# Recognizing MbtH with a minibinder

A loop tryptophan, one of three tryptophans at the site, marks the surface of the target, MbtH, a small bacterial partner of nonribosomal peptide synthetases. An 81-residue minibinder meets this surface mainly through its first strand and a helix. All structures and binding effects described here are computed, not measured.

Target sequence: MFDDDQATYVVVVNHEEQYSIWPAHRELPAGWRSDGTTGTRNECLDHIEQVWIDMRPLSLRRRMADAA

Starting binder: DELEEDEEEELYLVKNVGNYRVTIVARLNKKEKEIEIKAKIVKLDGDDDEDDEEEEEEVKEYLQYYKEAMKDAFKELLEEN

A model of the two together, with the target as the first chain:
Amino acid sequence: MFDDDQATYVVVVNHEEQYSIWPAHRELPAGWRSDGTTGTRNECLDHIEQVWIDMRPLSLRRRMADAA
Amino acid sequence: DELEEDEEEELYLVKNVGNYRVTIVARLNKKEKEIEIKAKIVKLDGDDDEDDEEEEEEVKEYLQYYKEAMKDAFKELLEEN
Repeated sequence: MFDDDQATYVVVVNHEEQYSIWPAHRELPAGWRSDGTTGTRNECLDHIEQVWIDMRPLSLRRRMADAA
Repeated sequence: DELEEDEEEELYLVKNVGNYRVTIVARLNKKEKEIEIKAKIVKLDGDDDEDDEEEEEEVKEYLQYYKEAMKDAFKELLEEN
């Protein structure tokens, strides 16, 4: 059980539908927004595992769908 | 040159992608204003099949896109004056 860090993180997502965790006390980087989830590092990582199923960025998925 | 803490901020992601587990650690060195990104790909299944190289190459490509996004995020942090 991981419990040696009580730092709070937020789950962030960009317009390519890529996810990361970010320290909750810091201003979000440009181009990324909170998805509304906060918690410990492990809680945020667990959330990302559940919602981010396809690691391909959106622009790559569009390119592959456009099979010219 | 002021004496400041050598505090590093890190982003951390561990995620399963198909038969692979990827670990990405991005660290911001505030003193040097540098970004270090390390990524590791580990095959979850112990089978050592050489044909898996094509699948691994695809995972590496996805990681490369992600690394660029992480660099961009940290670049915004480094641009404060």

That tryptophan, the target's Trp52, lies against Lys15 of the binder's strand and Tyr66 of its helix. Each candidate is built from and compared with the current lead, initially the starting binder.

## V22L and A69L

Binder Val22, on the second strand, rests on target Met55, while Ala69 in the helix grazes target Asn14, Gln18 and Trp32. Swapping in two leucines is predicted to weaken binding. No reliable pose emerges, so crowding is only a possible explanation.

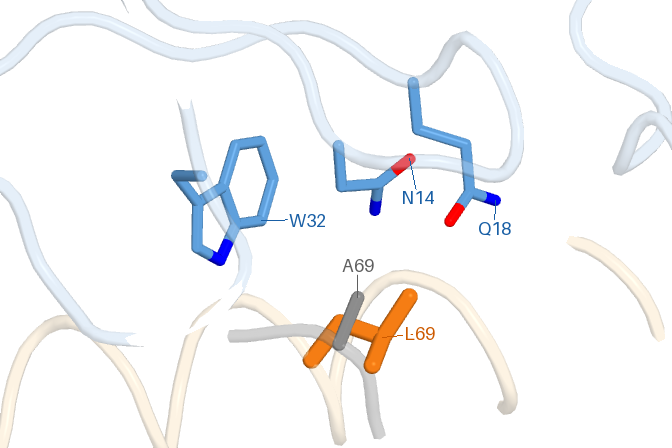
A69L beside target Asn14, Gln18 and Trp32, with the old side chain gray, the new one orange and target residues blue. Throughout, dashed lines are the polar contacts of just the one model drawn; some don't hold up in repeat predictions, and the text doesn't count them.

## Y66V and A69L

Binder Tyr66 touches target Gln18, Tyr19, Trp52 and Met55 and hydrogen-bonds to the Tyr19 backbone. It becomes valine, while the lightly engaged Ala69 becomes leucine. Predicted binding goes down sharply, and the complex cannot be modelled with confidence. Valine may reach too little of the surface, and its branching suits helices poorly, but Leu69 could also contribute.

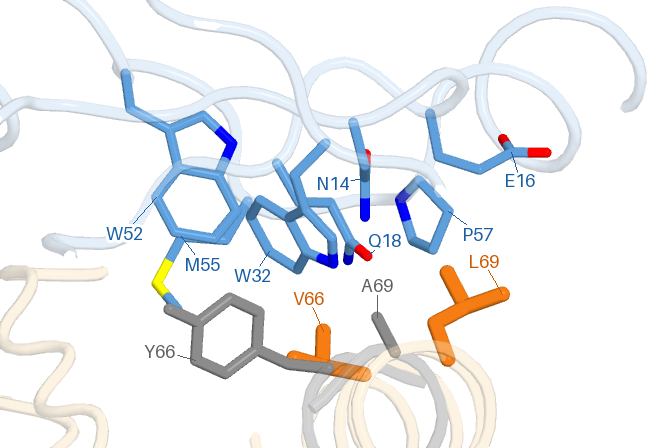
Y66V and A69L among target Asn14, Gln18, Trp32, Trp52 and Met55.

## E76K and L77K

Late in the binder's helix, Glu76 contacts target Ala30 and Leu77 contacts target Trp22. The double-lysine variant's affinity is estimated to be far higher, and it becomes the current lead.

Lys76 stays against Ala30, while Lys77 has no steady partner. Binder Glu9 gains contact with target Trp22, and binder Leu11 with target Ser20 and Trp32. Added positive charge may help this very acidic binder settle near target Glu27, though neither lysine is tested alone.

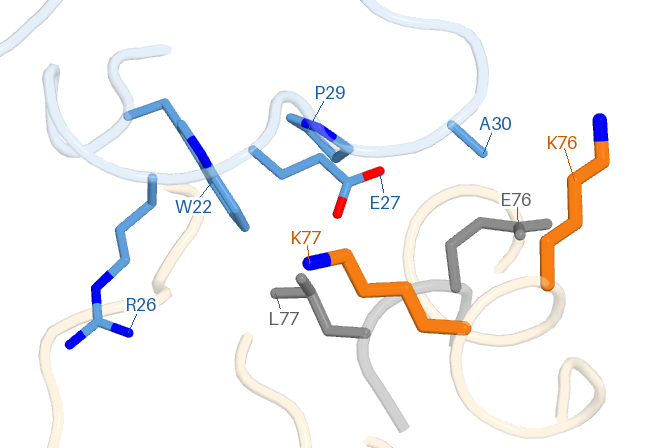
E76K and L77K near target Trp22, Arg26, Glu27, Pro29 and Ala30.

## Y62D and Y66F

Binder Tyr62 lies on target Met55 and Arg56. Binder Tyr66 now touches target Gln18, Tyr19, Trp32 and Trp52, with hydrogen bonds to Ser20 and the Tyr19 backbone. Grafting on aspartate and phenylalanine leaves the modelled grip about unchanged, and the lead stands. Asp62 keeps Met55, and Phe66 keeps the packing without the hydrogen bonds, suggesting that the ring at 62 and the hydroxyl at 66 are dispensable.

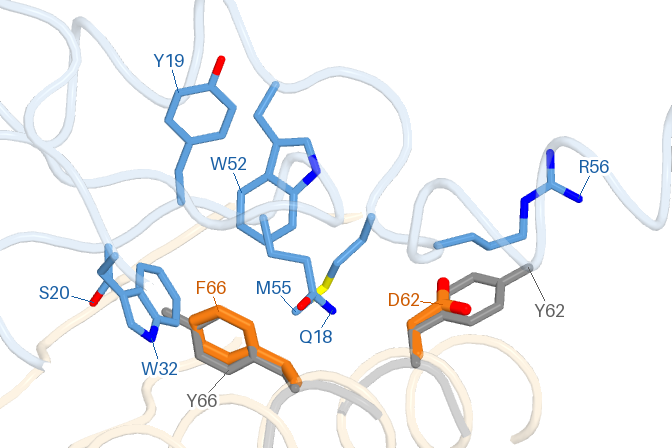
Y62D and Y66F with target Gln18, Tyr19, Ser20, Trp32, Trp52, Met55 and Arg56.

## E9V and E10D

Binder Glu9, in a loop, leans on target Trp22 and forms a salt bridge with Arg26. Its neighbor Glu10 only brushes target residues 21 to 23. Predicted affinity is greatly diminished. Val9 finds no steady contact, and binder Leu11 and Tyr12 lose some packing. Asp10 pairs with Arg26 instead, but apparently cannot replace what Glu9 supplies.

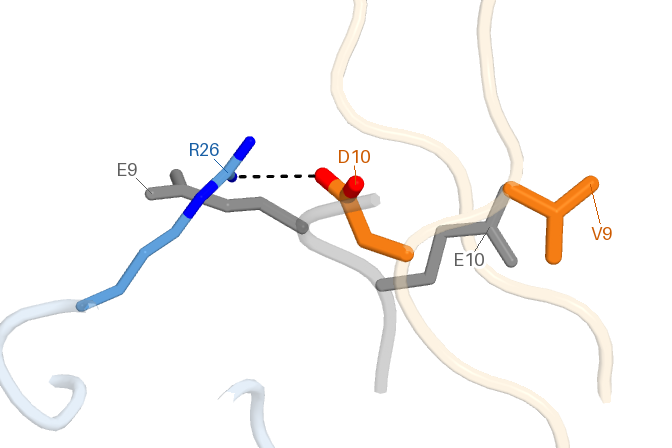
E9V and E10D near target Arg26, with the old binder laid onto the new pose.

## E8R and V14I

Binder Glu8, in the same loop, also pairs with target Arg26, and Val14 on the strand touches target Leu45. Swapping in arginine and isoleucine is expected to give about as good a binder, so the lead stays. Ile14 keeps Leu45, while Arg8 merely grazes target Pro23. The salt bridge from position 8 seems expendable.

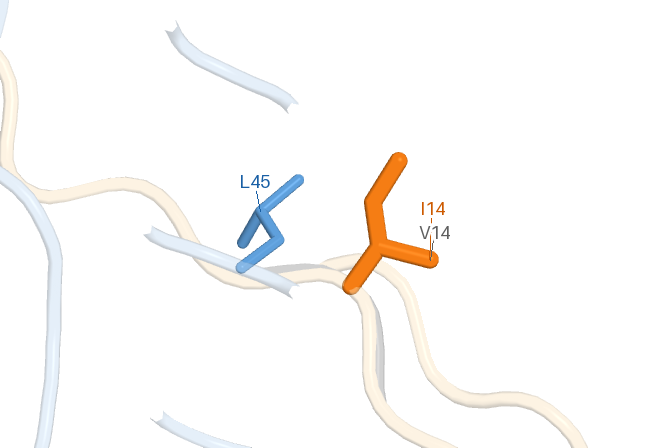
V14I beside target Leu45.

## V14F and Y62Q

Binder Val14, against target Leu45, becomes phenylalanine, and Tyr62, against target Met55 and Arg56, becomes glutamine. Computed binding falls steeply. Both keep their partners, and Gln62 adds hydrogen bonds to the target backbone. However, binder Glu9 loses target Trp22, and binder Leu11 loses target Ser20 and Trp32. Despite new contacts elsewhere, the bulky Phe14 may unseat the strand.

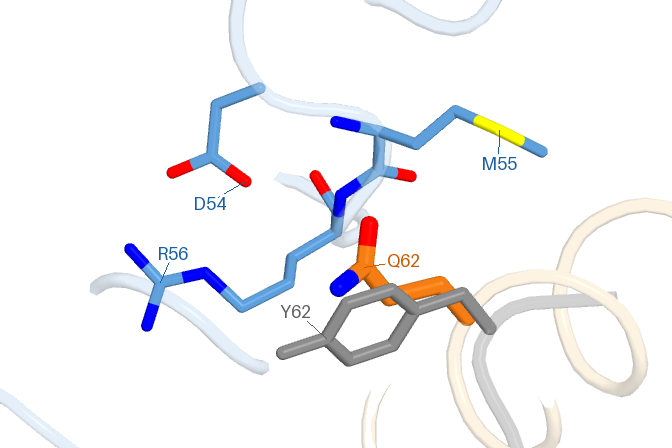
Y62Q beside target Asp54, Met55 and Arg56.

## Y65E and A69D

Two acids enter the binder's helix, replacing Tyr65, which covers target Pro57 and Leu60, and Ala69, close to target Trp32. Affinity is estimated to be far below that of the current lead. There is no trustworthy pose, but placing charges against these nonpolar groups would plausibly be costly.

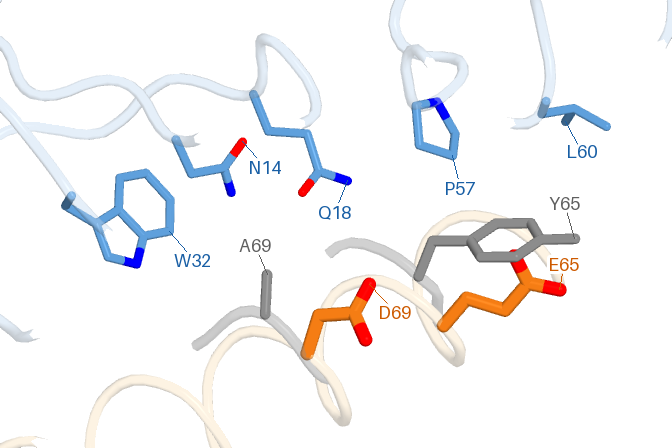
Y65E and A69D laid onto the earlier design's pose, near target Asn14, Gln18, Trp32, Pro57 and Leu60.

## E10I and K15H

Binder Glu10 makes only glancing contact, whereas Lys15 lies along target Trp52, hydrogen-bonds to its backbone and pairs with target Glu49. Grafting on isoleucine and histidine greatly loosens the predicted grip.

His15 keeps the Trp52 contacts and reaches target Met55, but lacks the salt bridge. The pose shifts, with Ile10 meeting target Phe2 and binder Glu9 leaving target Trp22 and Arg26. Losing both charge pairs may explain the decline.

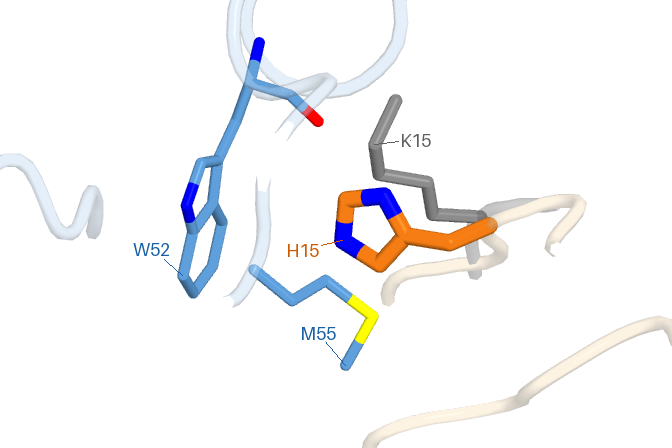
K15H beside target Trp52 and Met55, with the old binder laid onto the new pose.

## L13Y and N16K

On the binder's strand, Leu13 nestles against target Ile48 and Trp52, and the Asn16 backbone hydrogen-bonds to target Glu49. With tyrosine and lysine in their places, modelled affinity is much reduced. No dependable pose shows why, although tyrosine may fit poorly in leucine's space.

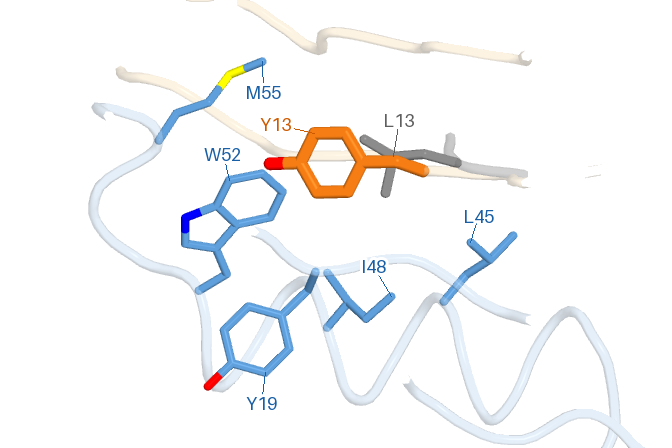
L13Y among target Tyr19, Leu45, Ile48, Trp52 and Met55.

## K15Y and A69I

This candidate changes binder Lys15, the partner of target Glu49 and Trp52, and Ala69, which skims target Gln18 and Trp32. Swapping in tyrosine and isoleucine is predicted to leave a far weaker binder, with an uncertain placement. Tyrosine cannot form the salt bridge and isoleucine may crowd the helix face, so either could be responsible.

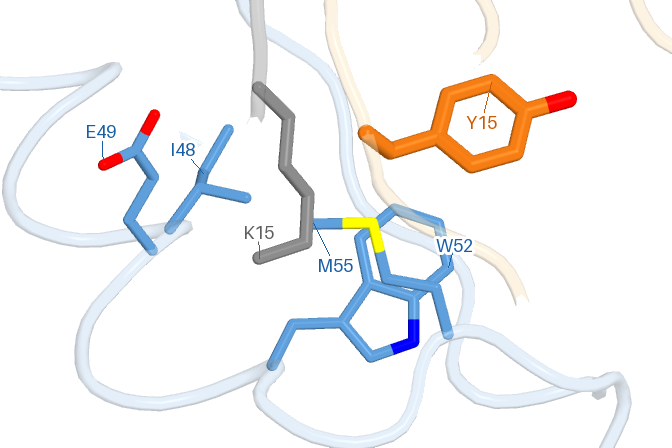
K15Y near target Ile48, Glu49, Trp52 and Met55.

## E9L and A69N

Leucine replaces binder Glu9, which engages target Trp22 and Arg26, and asparagine replaces the scarcely touching Ala69. Predicted binding drops sharply. Asn69 hydrogen-bonds to target Gln18 and, through its backbone, to Trp32. Leu9 retains Trp22 but not Arg26, and that loss may outweigh the new bonds.

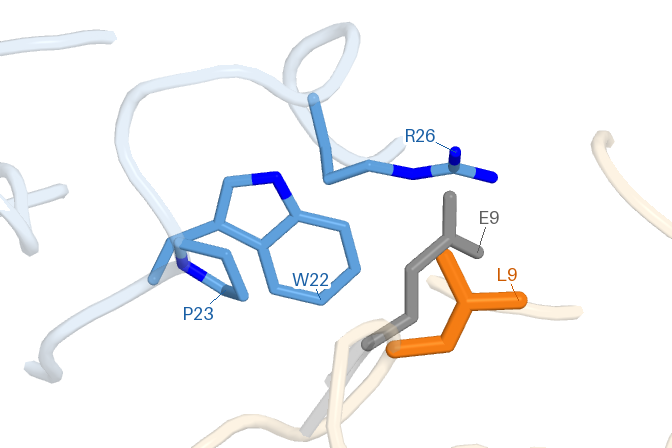
E9L beside target Trp22, Pro23 and Arg26.

## D1S and Y66L

The binder's Asp1, with no steady target contact, becomes serine. Tyr66, set among target Gln18, Tyr19, Ser20, Trp32 and Trp52, becomes leucine. This variant's affinity is estimated to be higher, and it becomes the current lead.

Ser1 remains free, and Leu66 touches Gln18 and Trp32 without hydrogen bonds. Elsewhere some packing is lost, but binder Glu10 pairs with target Arg41, Leu11 reaches target Pro29, and Lys77 bonds to the backbone of target Glu27. The helix-friendly leucine may permit better seating, though its effect is not isolated.

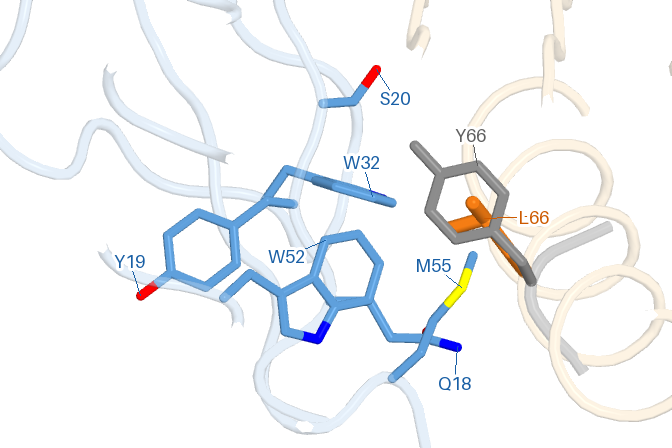
Y66L among target Gln18, Tyr19, Ser20, Trp32, Trp52 and Met55.

## L11W and L66A

Binder Leu11 fits against target Ser20, Trp22 and Pro29, and Leu66 against target Gln18 and Trp32. Grafting on tryptophan and alanine severely loosens the computed grip, leaving no convincing pose. One substitution may overfill its space while the other leaves a gap.

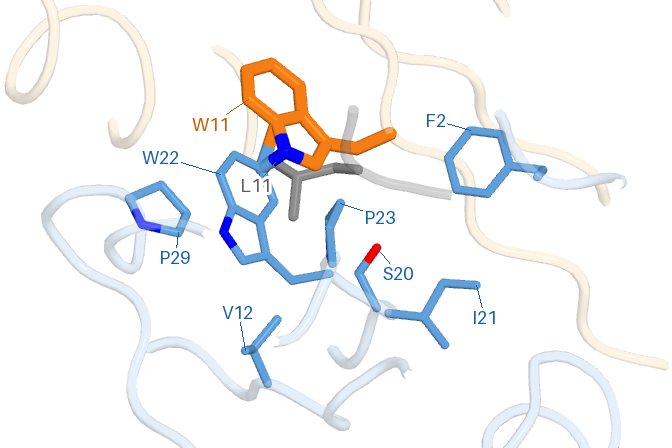
L11W near target Val12, Ser20, Ile21, Trp22 and Pro29.

## L13M and K15W

Binder Leu13 and Lys15 both touch target Trp52, and also meet target Ile48 and Glu49, respectively. With methionine and tryptophan there, predicted affinity is greatly diminished. The pose is unresolved, but the result again fits a need for lysine's charge.

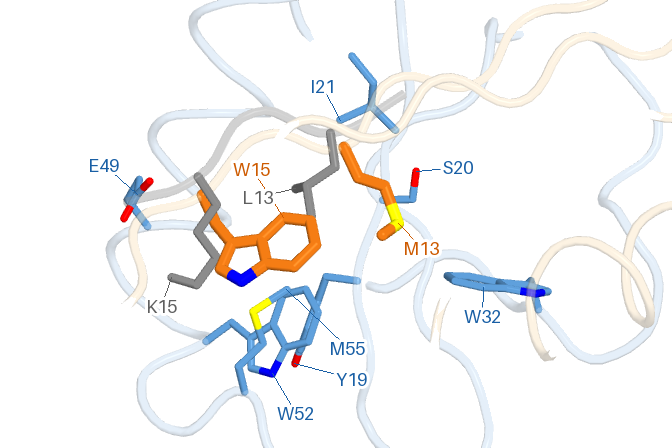
L13M and K15W laid onto the earlier design's pose, near target Tyr19, Glu49, Trp52 and Met55.

## E9K and L66V

Binder Glu9 still touches target Trp22 and pairs with Arg26, while Leu66 meets target Gln18 and Trp32. Swapping in lysine and valine is expected to give a much weaker binder. Without a reliable pose, repulsion from Arg26 and valine's shorter reach both remain plausible causes.

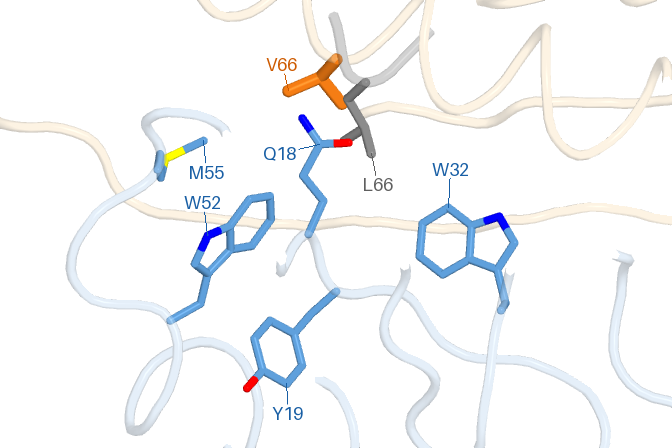
L66V among target Gln18, Tyr19, Trp32, Trp52 and Met55.

## Y62S and F74L

Two rings leave the binder's helix: Tyr62, on target Met55 and Arg56, and Phe74, on target Trp22. Predicted binding goes up, making this the current lead. Ser62 keeps Met55 and Leu74 keeps Trp22, while binder Val22 and Leu63 now also reach Met55. The smaller side chains may together allow a closer fit.

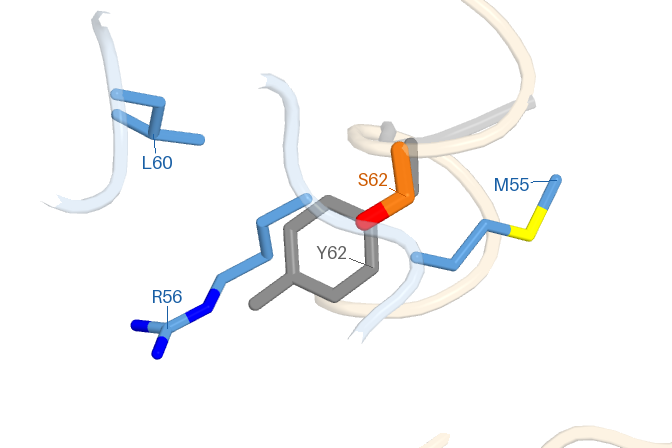
Y62S beside target Met55, Arg56 and Leu60.

## E8G and Y65V

Binder Glu8, now just brushing target Pro23, becomes glycine, and Tyr65, spanning target Pro57 and Leu60, becomes valine. Affinity is estimated to be lower than that of the current lead. Gly8 makes only faint contacts, and Val65 holds Pro57 but loses Leu60. Reduced coverage is a likely cause, though a more flexible loop could contribute.

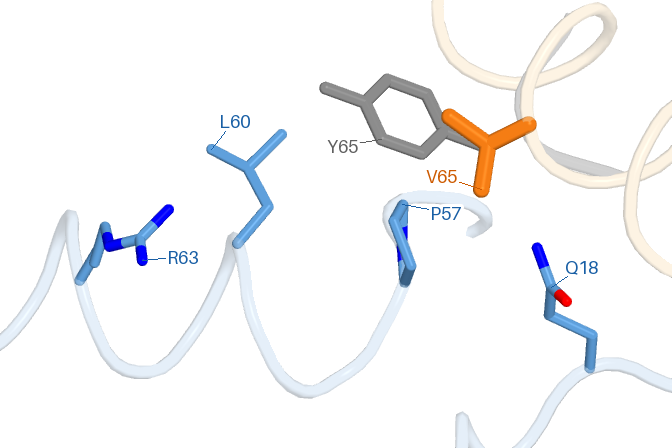
Y65V near target Gln18, Pro57, Leu60 and Arg63.

## The resulting design

The best design carries D1S, Y62S, Y66L, F74L, E76K and L77K. Its interface is modelled with confidence, and it is predicted to bind far better than the start.

Final binder: SELEEDEEEELYLVKNVGNYRVTIVARLNKKEKEIEIKAKIVKLDGDDDEDDEEEEEEVKESLQYLKEAMKDALKKKLEEN

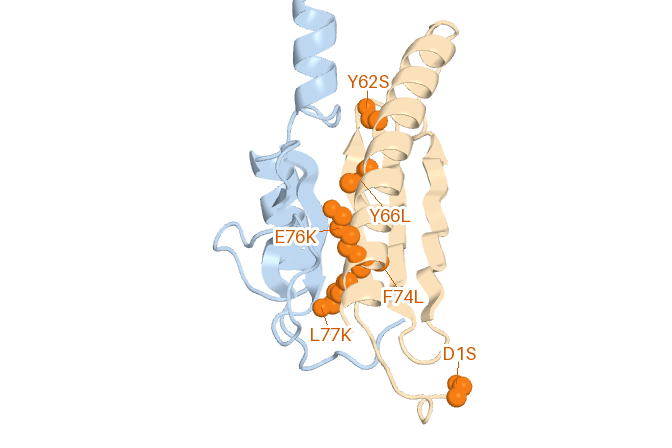
The whole final complex, with the target pale blue, the binder pale orange and side chains that differ from the start as orange spheres.

## What MbtH asks of a binder

The predictions favor a binder strand held by a charge pair near each end: Glu9 with target Arg26, and Lys15 with target Glu49 beside Trp52. Between them, binder Tyr12 pairs its backbone with target Ile21, while leucines at 11 and 13 cover target Trp22 and Trp52. Valine or isoleucine suits position 14.

On the binder's helix, they favor tyrosine at 65 over target Pro57 and Leu60, leucine at 66 against target Trp32 and Trp52, and alanine at 69. Serine at 62 and leucine at 74 do well together, with nonpolar binder side chains gathering around target Met55. Lysines at 76 and 77 also do well as a pair, and Lys77 ultimately forms a salt bridge with target Glu27.

The predictions disfavor replacing binder Glu9 or Lys15, adding aromatic bulk at 11, 13 or 14, enlarging Ala69, putting glutamate or valine at 65, and shrinking 66 to valine or alanine. Because every candidate carries two substitutions, these preferences for single positions remain inferences.